Antibody Fv substitutions against the rice SWI3C SWIRM domain

The binder covers a helical face and neighbouring loops on the SWIRM domain of the SWI/SNF complex subunit SWI3C homolog from Oryza sativa subsp. japonica. This surface has a hydrophobic patch with charged residues nearby. All structures here are computer models, and every effect on binding is predicted from them, not measured.

Target: HVVPKHSDWFSPGIVHRLERQVVPQFFSGKSPGNTPEKYMLLRNKVIAKYLENPSKRLAFAECQGLVANTAELYDLSRIVRFLDTWGIINYLASGSVHRG

Starting Fv: VH: QITLKESGPTLVKPTQTLTLTCTFSGFSLDSRWVSVSWIRQPPGKALEWLALIKYRDKKYNNPSLKSRLTVTKDTSKNQVVLTMTNMDPVDTATYYCARGLFTYRFDYWGQGTLVTVSS VL: DIQMTQSPSSLSTSVGDRVTITCRASQGITGMLAWYQQKPGKAPKLLIYEVDSLKSGVASRFSGSGSGTDFTFTISSLQPEDVATYFCQQGKRLPLTFGQGTKLEIK

Predicted starting complex, target first:
Amino acid sequence: HVVPKHSDWFSPGIVHRLERQVVPQFFSGKSPGNTPEKYMLLRNKVIAKYLENPSKRLAFAECQGLVANTAELYDLSRIVRFLDTWGIINYLASGSVHRG
Amino acid sequence: QITLKESGPTLVKPTQTLTLTCTFSGFSLDSRWVSVSWIRQPPGKALEWLALIKYRDKKYNNPSLKSRLTVTKDTSKNQVVLTMTNMDPVDTATYYCARGLFTYRFDYWGQGTLVTVSS
Amino acid sequence: DIQMTQSPSSLSTSVGDRVTITCRASQGITGMLAWYQQKPGKAPKLLIYEVDSLKSGVASRFSGSGSGTDFTFTISSLQPEDVATYFCQQGKRLPLTFGQGTKLEIK
Repeated sequence: HVVPKHSDWFSPGIVHRLERQVVPQFFSGKSPGNTPEKYMLLRNKVIAKYLENPSKRLAFAECQGLVANTAELYDLSRIVRFLDTWGIINYLASGSVHRG
Repeated sequence: QITLKESGPTLVKPTQTLTLTCTFSGFSLDSRWVSVSWIRQPPGKALEWLALIKYRDKKYNNPSLKSRLTVTKDTSKNQVVLTMTNMDPVDTATYYCARGLFTYRFDYWGQGTLVTVSS
Repeated sequence: DIQMTQSPSSLSTSVGDRVTITCRASQGITGMLAWYQQKPGKAPKLLIYEVDSLKSGVASRFSGSGSGTDFTFTISSLQPEDVATYFCQQGKRLPLTFGQGTKLEIK
């Protein structure tokens, strides 16, 4: 698995400024349940799930179990789309894809 | 199938240099998510992370061991080599190489090799 | 460096009992926490990563929880094969650091 150079800024231990625009409510300080730490944990769980089988495309439907309630599904979908768009996940993934 | 195996001497005298080789199969170091680390465990004590190497020959050493550590790779042989200078009896430990995913998630380990440092 | 402190250092309990082991980090690790099982003479085996994500093939009686600096590893019903030493490990900052271990035995 290879990550494209335009996403070299990504690090699992930090939240880059480009990420704060994906799900801004985690960075507003207005909700104790929506923190940068929760964002980072959820983001990293998506990546970890992808890394279980990086030869296959990870779709949002496969990630839904990473959140406990439906209110979080919208935020999860934005995170998955962001990671996919930047090639942090699914770069050079196989042709077998399941989209939710 | 992913495997890692450590090889090298099991007995080293104080002040000598230890060289250990990790031979791995079933994966490559071409992914930014994949690393190989060296980790040691003195008898009955906690694990201590020593060093890692990852894609583009990126390397990181535990600063507590200062410049004693060198880690290199040979991608043509699927090998990672640890060199540790000025060995001391306190360095007696089992030495492991392990695959790291996401830098820190050590999902596959070699069996380990016990290195004893004594006169 | 981030220090990882486990409690208790040893634990003896009965088959079928619930086991709880705690791990405290000296600073926040943003959920970059793993738990390992190690049997004598063997390499550690990864059980849990990202606080509560069970590695494929690991029994469902193992679980993890926690946030910030305080984390918990649980075995819901102890089995004889679970006798081992358990370690937490942080992945937030280099050097990567491990807890000092909890030795689990059966009475």

Numbering is sequential along each chain, with no antibody scheme applied. At the start, heavy-chain Trp33 and Phe102 both rest on target Ile47 and Leu51, while light-chain Tyr49 hydrogen-bonds to target Glu52.

1. Heavy-chain leucine 101 to arginine changes a CDR-H3 residue that only grazes target Leu51. Where this substitution is made, predicted affinity climbs slightly, and the variant becomes the current lead. Arg101 lies against target Leu51 and hydrogen-bonds to its backbone, while heavy-chain Phe102 reaches target Phe10. These added contacts may explain the small gain.

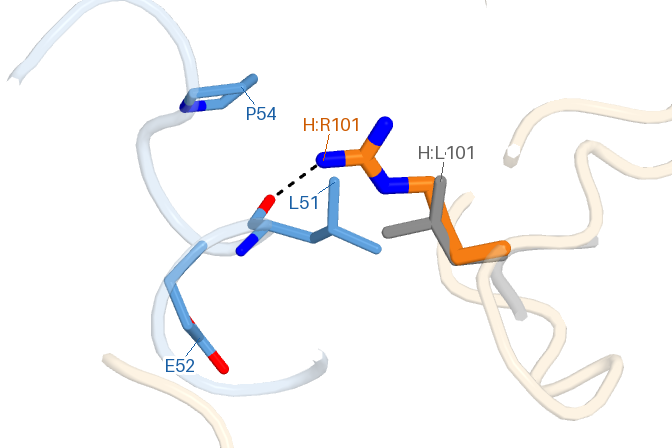
Heavy-chain leucine 101 (gray) to arginine (orange), with target Leu51, Glu52 and Pro54 in blue. Dashes in these pictures mark polar contacts in a single prediction; the discussion ignores those that don't recur across predictions.

2. Heavy-chain serine 31 to isoleucine comes with heavy-chain arginine 101 to tyrosine. Ser31 has no steady contact, and Arg101 holds target Leu51. In terms of predicted binding, the pair is neither a gain nor a loss, so the current lead stays. Ile31 meets target His1, and Tyr101 reproduces arginine's packing and backbone hydrogen bond, suggesting that this contact needs no positive charge.

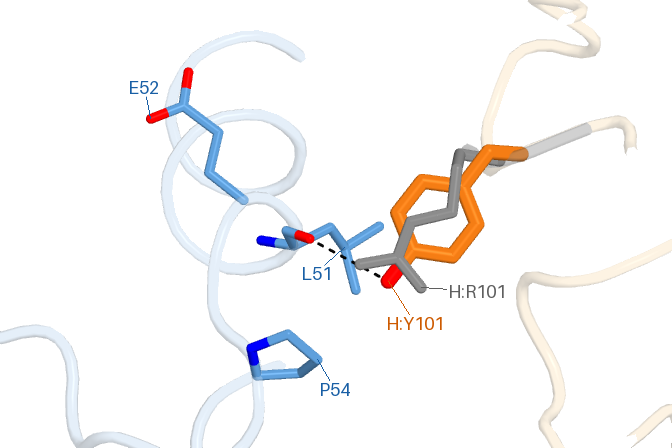
Heavy-chain arginine 101 to tyrosine, with target Leu51, Glu52 and Pro54.

3. Heavy-chain valine 34 to alanine and light-chain valine 51 to leucine replace residues with no stable hold on the target. Relative to the current lead, they make a slightly better predicted binder, and both are kept. Ala34 stays out of contact, but the longer light-chain Leu51 reaches target Leu41. That hydrophobic contact is a plausible cause, though the two effects are not separated.

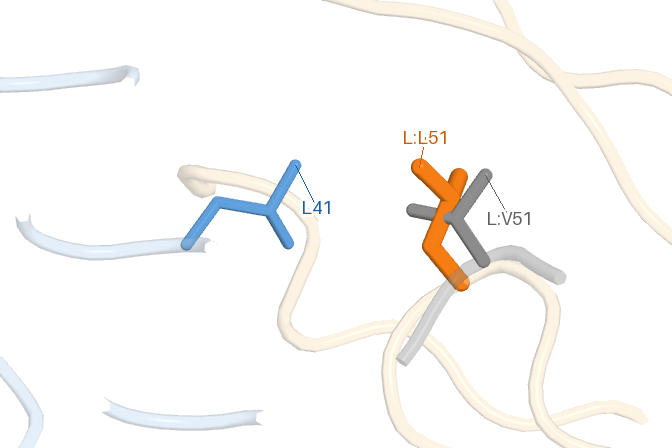
Light-chain valine 51 to leucine, with target Leu41.

4. Heavy-chain arginine 101 to isoleucine alters a residue that now only brushes target Leu51 and Pro54. With this substitution, predicted affinity slips, and arginine stays. Ile101 packs against target Leu51, but heavy-chain Arg32 and Phe102 both lose target Phe10. The cost may lie in these shifts elsewhere in the interface.

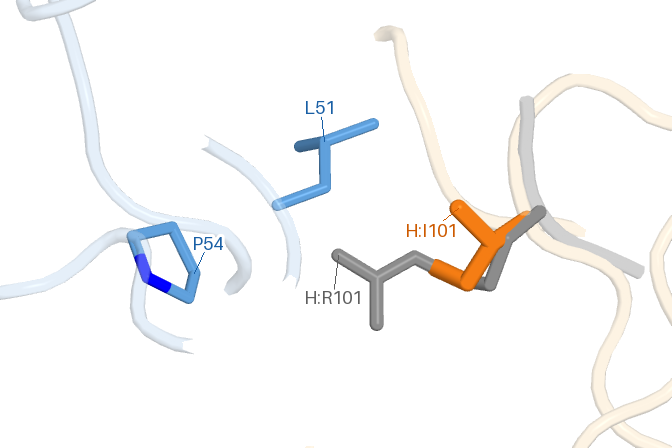
Heavy-chain arginine 101 to isoleucine, with target Leu51 and Pro54.

5. Light-chain glycine 31 to lysine changes a CDR-L1 residue in faint contact with target Leu41. For predicted binding, this is a large step backward from the current lead, and it is dropped. The complex cannot be modelled reliably, so contacts offer no explanation. There may be no room for a long side chain, or the loop may need glycine's flexibility.

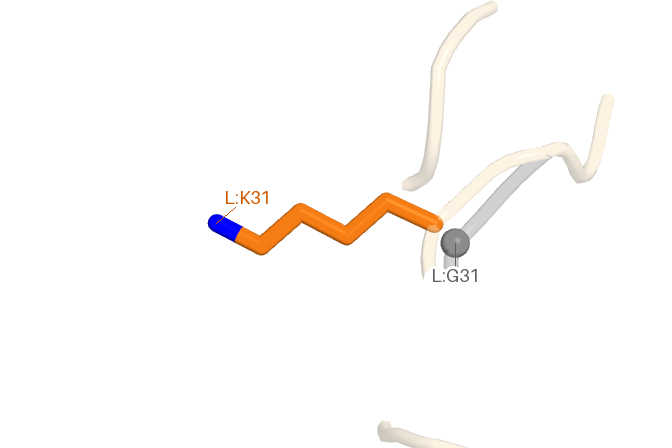
Light-chain glycine 31 to lysine, with the old binder laid onto the new pose and no target residue near enough to draw.

6. Heavy-chain threonine 103 to serine accompanies light-chain threonine 30 to glutamine. Thr103 rests on target Pro12, and Thr30 on target Glu37 and Met40. The result is predicted to be an equivalent binder, and the current lead stays. Gln30 keeps the same partners, Ser103 only skims target Pro12 and Asn44, and heavy-chain Trp33 gains target His1. Small losses and gains may cancel.

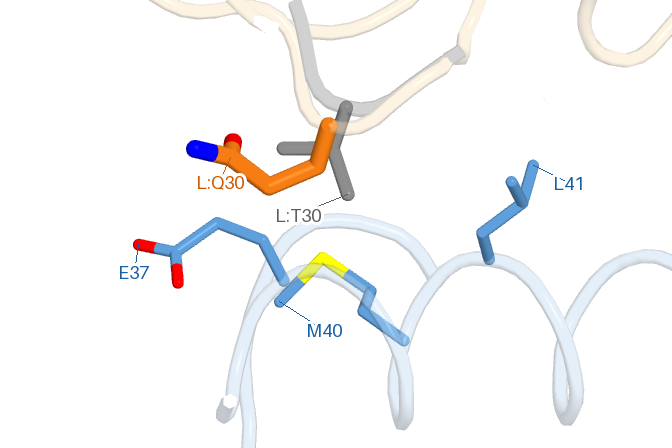
Light-chain threonine 30 to glutamine, with target Glu37, Met40 and Leu41.

7. The light chain takes threonine 30 to phenylalanine and serine 53 to valine. Thr30 touches target Glu37 and Met40, while Ser53 has no steady partner. Where both are made, predicted affinity is preserved, and neither is carried forward. Phe30 adds target Pro36 and Val53 meets target Lys45, but heavy-chain Trp33 loses target Ile88 and light-chain Met32 loses target Met40, perhaps offsetting the new packing.

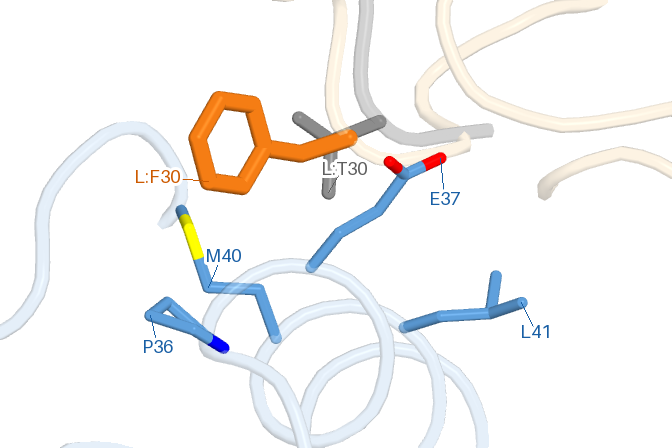
Light-chain threonine 30 to phenylalanine, with target Pro36, Glu37, Met40 and Leu41.

8. The heavy chain takes phenylalanine 102 to tyrosine and arginine 105 to methionine. Phe102 sits among target Phe10, Pro12, Asn44, Ile47, Ala48 and Leu51, and Arg105 grazes the last two. In predicted binding, the pair falls behind the current lead and is dropped. Tyr102 hydrogen-bonds to the backbone of target Asn44 and Ala48 but loses Phe10, and Met105 has no steady contact. A hydroxyl may suit this largely nonpolar site poorly, although either substitution could be responsible.

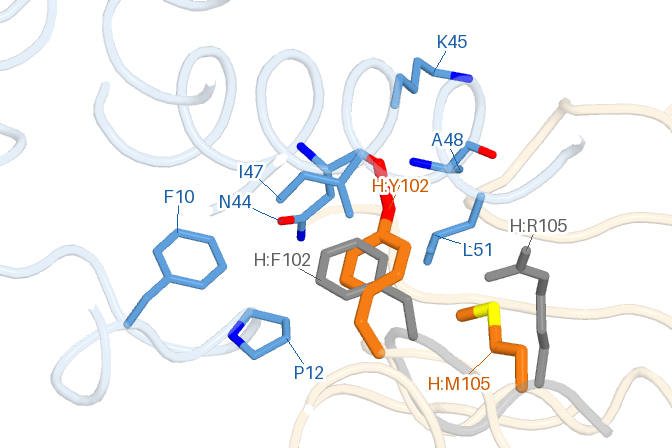
Heavy-chain phenylalanine 102 to tyrosine and arginine 105 to methionine, with target Phe10, Asn44, Ala48 and their neighbours.

9. Heavy-chain serine 31 to threonine joins light-chain serine 53 to valine. Ser31 brushes target His1 and Val3, and Ser53 has no lasting contact. Relative to the current lead, the pair makes a better predicted binder, and both are kept. Thr31 has no steady partner, Val53 packs against target Lys45 and Leu66, and light-chain Ser56 gains hydrogen bonds to target Glu52. A closer fit around CDR-L2 may explain the gain, though neither substitution is tested alone.

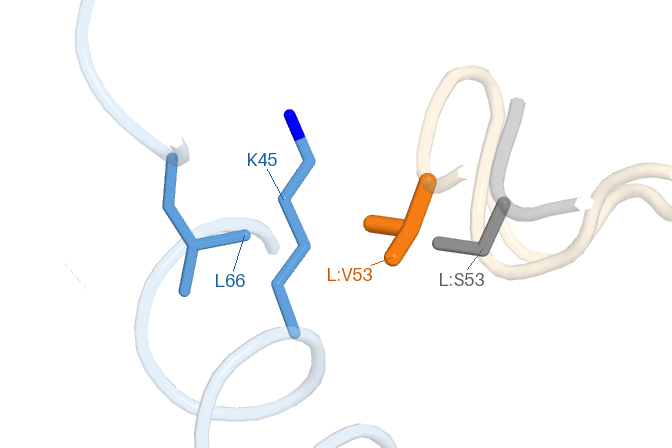
Light-chain serine 53 to valine, with target Lys45 and Leu66.

10. Heavy-chain threonine 31 to methionine is paired with light-chain valine 53 to tryptophan. Thr31 has no stable contact, and Val53 lies on target Lys45 and Leu66. With these substitutions, predicted affinity slips, and the current lead stays. Met31 remains unengaged and Trp53 adds target Ala48 and Lys49, but heavy-chain Arg105 loses its hydrogen bond to Ala48 and heavy-chain Trp33 loses target Ile47. The bulky ring may gain its contacts at the heavy chain's expense.

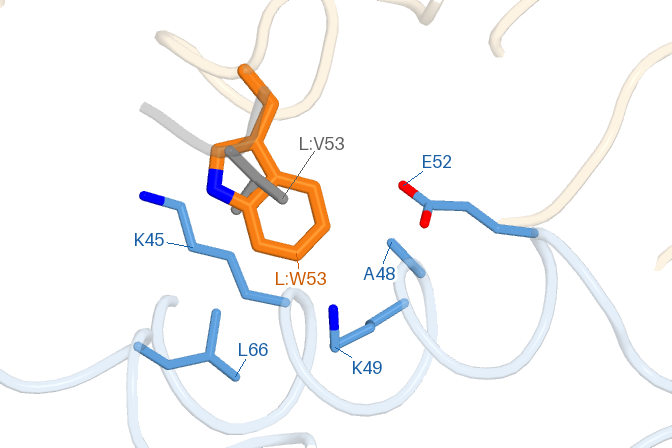
Light-chain valine 53 to tryptophan, with target Lys45, Ala48, Lys49, Glu52 and Leu66.

11. Light-chain threonine 30 to phenylalanine now comes alone, at the residue touching target Glu37 and Met40. In terms of predicted binding, it is a step backward, and threonine stays. Phe30 finds no new partner, while light-chain Glu50 loses target Lys45 and light-chain Val53 loses target Leu66. In this background, the ring seems to unsettle CDR-L2.

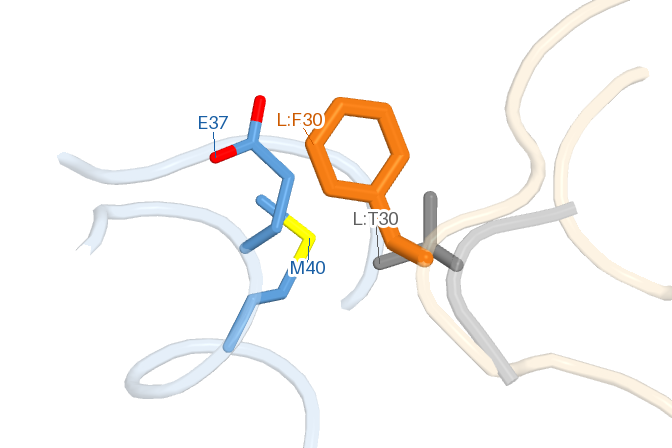
Light-chain threonine 30 to phenylalanine, with target Glu37 and Met40.

12. Heavy-chain phenylalanine 102 to leucine replaces the ring that spans the target's hydrophobic patch from Phe10 to Leu51. The prediction is that this probably makes a poorer binder, so the current lead stays. Leu102 keeps target Pro12, Asn44, Ile47 and Ala48 but loses Phe10 and Leu51, suggesting that it is too small to fill the site.

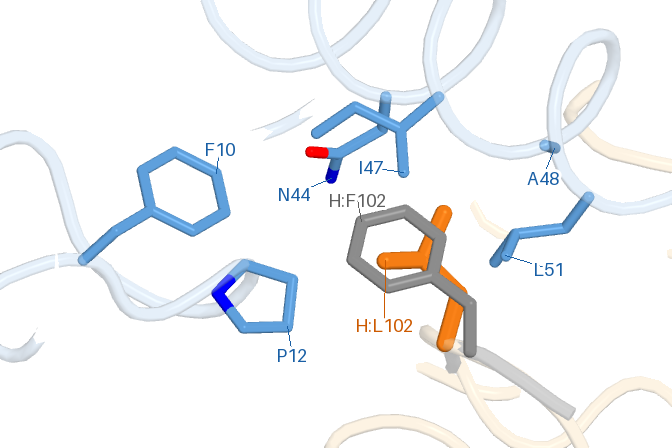
Heavy-chain phenylalanine 102 to leucine, with target Phe10, Pro12, Asn44, Ile47, Ala48 and Leu51.

13. The light chain takes threonine 30 to phenylalanine and methionine 32 to glutamine. Thr30 contacts target Glu37 and Met40, and Met32 skims target Pro12, Gly13, Met40 and Asn44. Where both are made, computed affinity is preserved, and the current lead stays. Phe30 holds only Glu37, Gln32 grazes Asn44, and the heavy chain gains contacts at both ends of the target chain. Gln32 appears to offset the loss seen in step 11, though its own contacts do not show how.

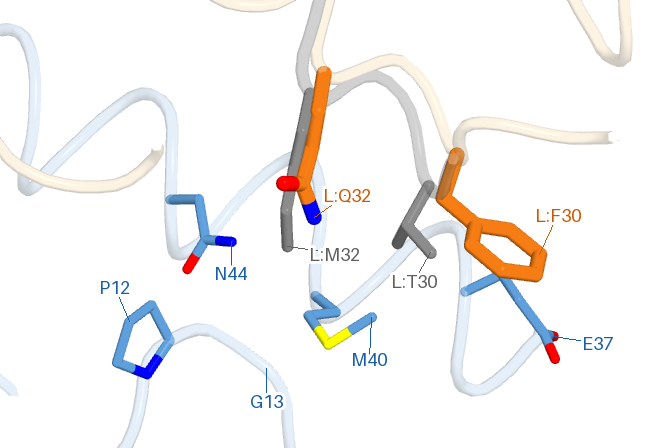
Light-chain threonine 30 to phenylalanine and methionine 32 to glutamine, with target Pro12, Gly13, Glu37, Met40 and Asn44.

14. The heavy chain takes phenylalanine 102 to leucine and arginine 105 to lysine. Phe102 covers the hydrophobic patch, while Arg105 rests on target Ala48 and hydrogen-bonds to its backbone. For predicted binding, the pair is a setback and is not kept. Leu102 retains only target Pro12, Ile47 and Ala48, and Lys105 loses the hydrogen bond. Both keep their general chemistry, so shape and reach probably matter.

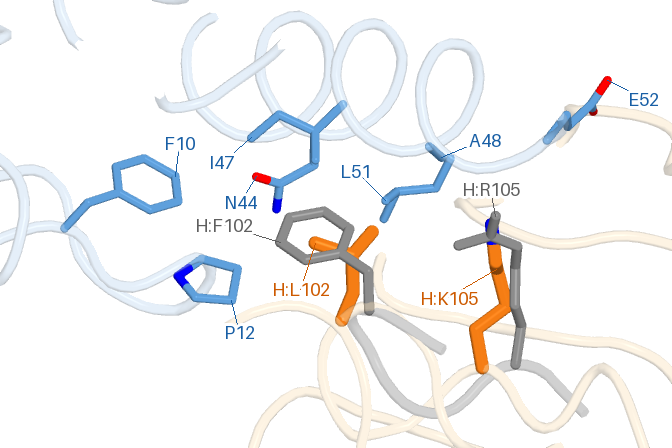
Heavy-chain phenylalanine 102 to leucine and arginine 105 to lysine, with target Pro12, Ile47, Ala48 and their neighbours.

15. The heavy chain takes threonine 31 to serine and arginine 105 to tryptophan. Thr31 has no steady partner, and Arg105 holds target Ala48. Relative to the current lead, they make a poorer predicted binder and are dropped. Ser31 hydrogen-bonds to the backbone of target His1, Trp105 makes no stable contact, and heavy-chain Phe102 loses target Phe10. Losing the hold on Ala48 is a plausible cause, though it is not isolated.

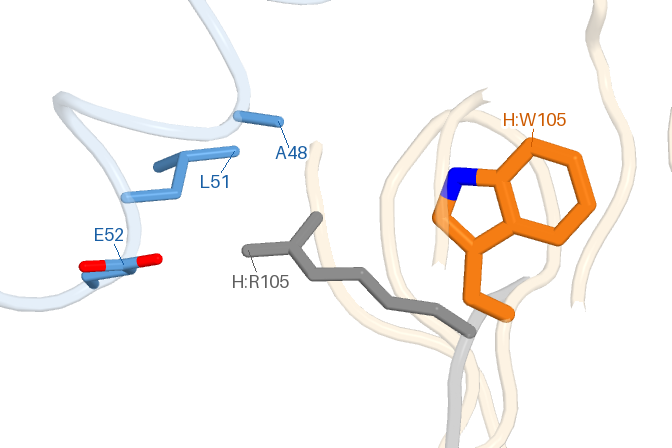
Heavy-chain arginine 105 to tryptophan, with target Ala48, Leu51 and Glu52.

16. Heavy-chain arginine 101 to glycine comes with light-chain aspartate 52 to threonine. Arg101 brushes target Leu51 and Pro54, and Asp52 forms a salt bridge with target Lys45. With both substitutions, predicted affinity is preserved, and the current lead stays. Gly101 has no steady contact, while Thr52 hydrogen-bonds to Lys45. That bond may stand in for the salt bridge, and Arg101 seems to contribute little directly here.

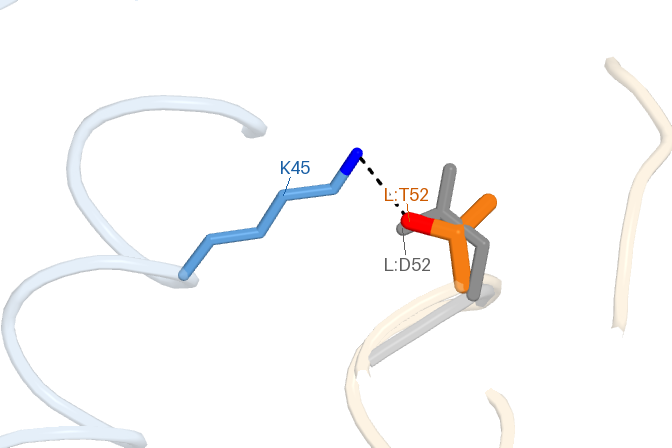
Light-chain aspartate 52 to threonine, with target Lys45.

17. Heavy-chain arginine 32 to tyrosine accompanies light-chain tyrosine 49 to arginine. Arg32 touches target Val3 and hydrogen-bonds to the backbone of target Ser7 and Phe10. The framework residue Tyr49 lies on target Ala48 and Glu52, hydrogen-bonding to the latter. In predicted binding, the pair is a large step backward and is dropped. Arg49 forms a salt bridge with Glu52, but Tyr32 moves to target Leu51, Pro54, Val97 and His98, and heavy-chain Trp33, Phe102 and Arg105 each lose contacts. The pose appears to shift, and either substitution could drive that.

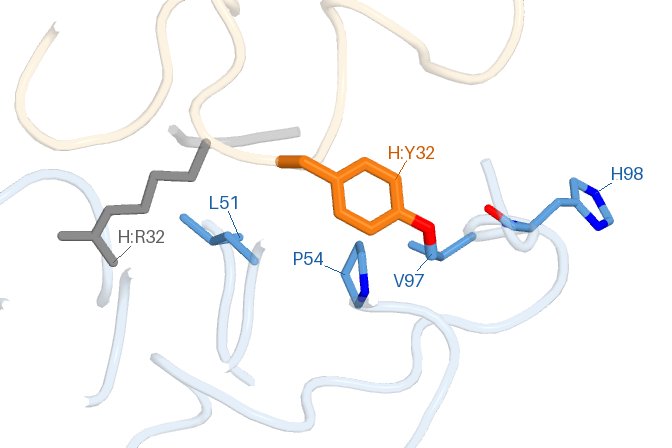
Heavy-chain arginine 32 to tyrosine, with the old binder laid onto the new pose beside target Leu51, Pro54, Val97 and His98.

The best design overall comes from step 9 and is predicted to bind far better than the starting Fv, with moderate confidence in its modelled interface. It carries heavy-chain Thr31, Ala34 and Arg101, and light-chain Leu51 and Val53.

Final Fv: VH: QITLKESGPTLVKPTQTLTLTCTFSGFSLDTRWASVSWIRQPPGKALEWLALIKYRDKKYNNPSLKSRLTVTKDTSKNQVVLTMTNMDPVDTATYYCARGRFTYRFDYWGQGTLVTVSS VL: DIQMTQSPSSLSTSVGDRVTITCRASQGITGMLAWYQQKPGKAPKLLIYELDVLKSGVASRFSGSGSGTDFTFTISSLQPEDVATYFCQQGKRLPLTFGQGTKLEIK

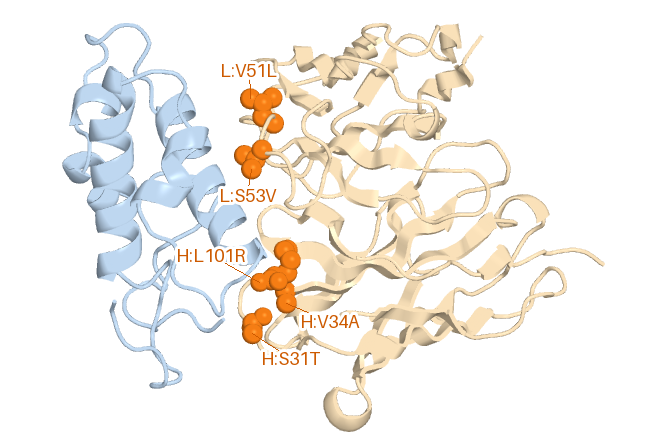
The final complex, with the target pale blue, the binder pale orange and the side chains that differ from the start as orange spheres.

The predictions favor aromatic cover for target Phe10, Ile47 and Leu51, supplied by heavy-chain Trp33 and Phe102, flanked by heavy-chain Arg32 and Arg105 hydrogen-bonding to the target backbone. In the light chain, they favor medium-sized aliphatic residues at 51 and 53 against target Leu41, Lys45 and Leu66, a polar partner for Lys45 at 52, and hydrogen bonds from Tyr49 and Ser56 to target Glu52. Much of this rests on modelled contacts and paired substitutions.

They disfavor lysine at light-chain 31, phenylalanine alone at light-chain 30, isoleucine at the otherwise fairly tolerant heavy-chain 101, and probably leucine at heavy-chain 102. Pairs that replace heavy-chain Arg105, put tryptophan at light-chain 53, or replace both heavy-chain Arg32 and light-chain Tyr49 are also predicted to bind less well. Added contacts at the rim seem to help only when the central packing survives.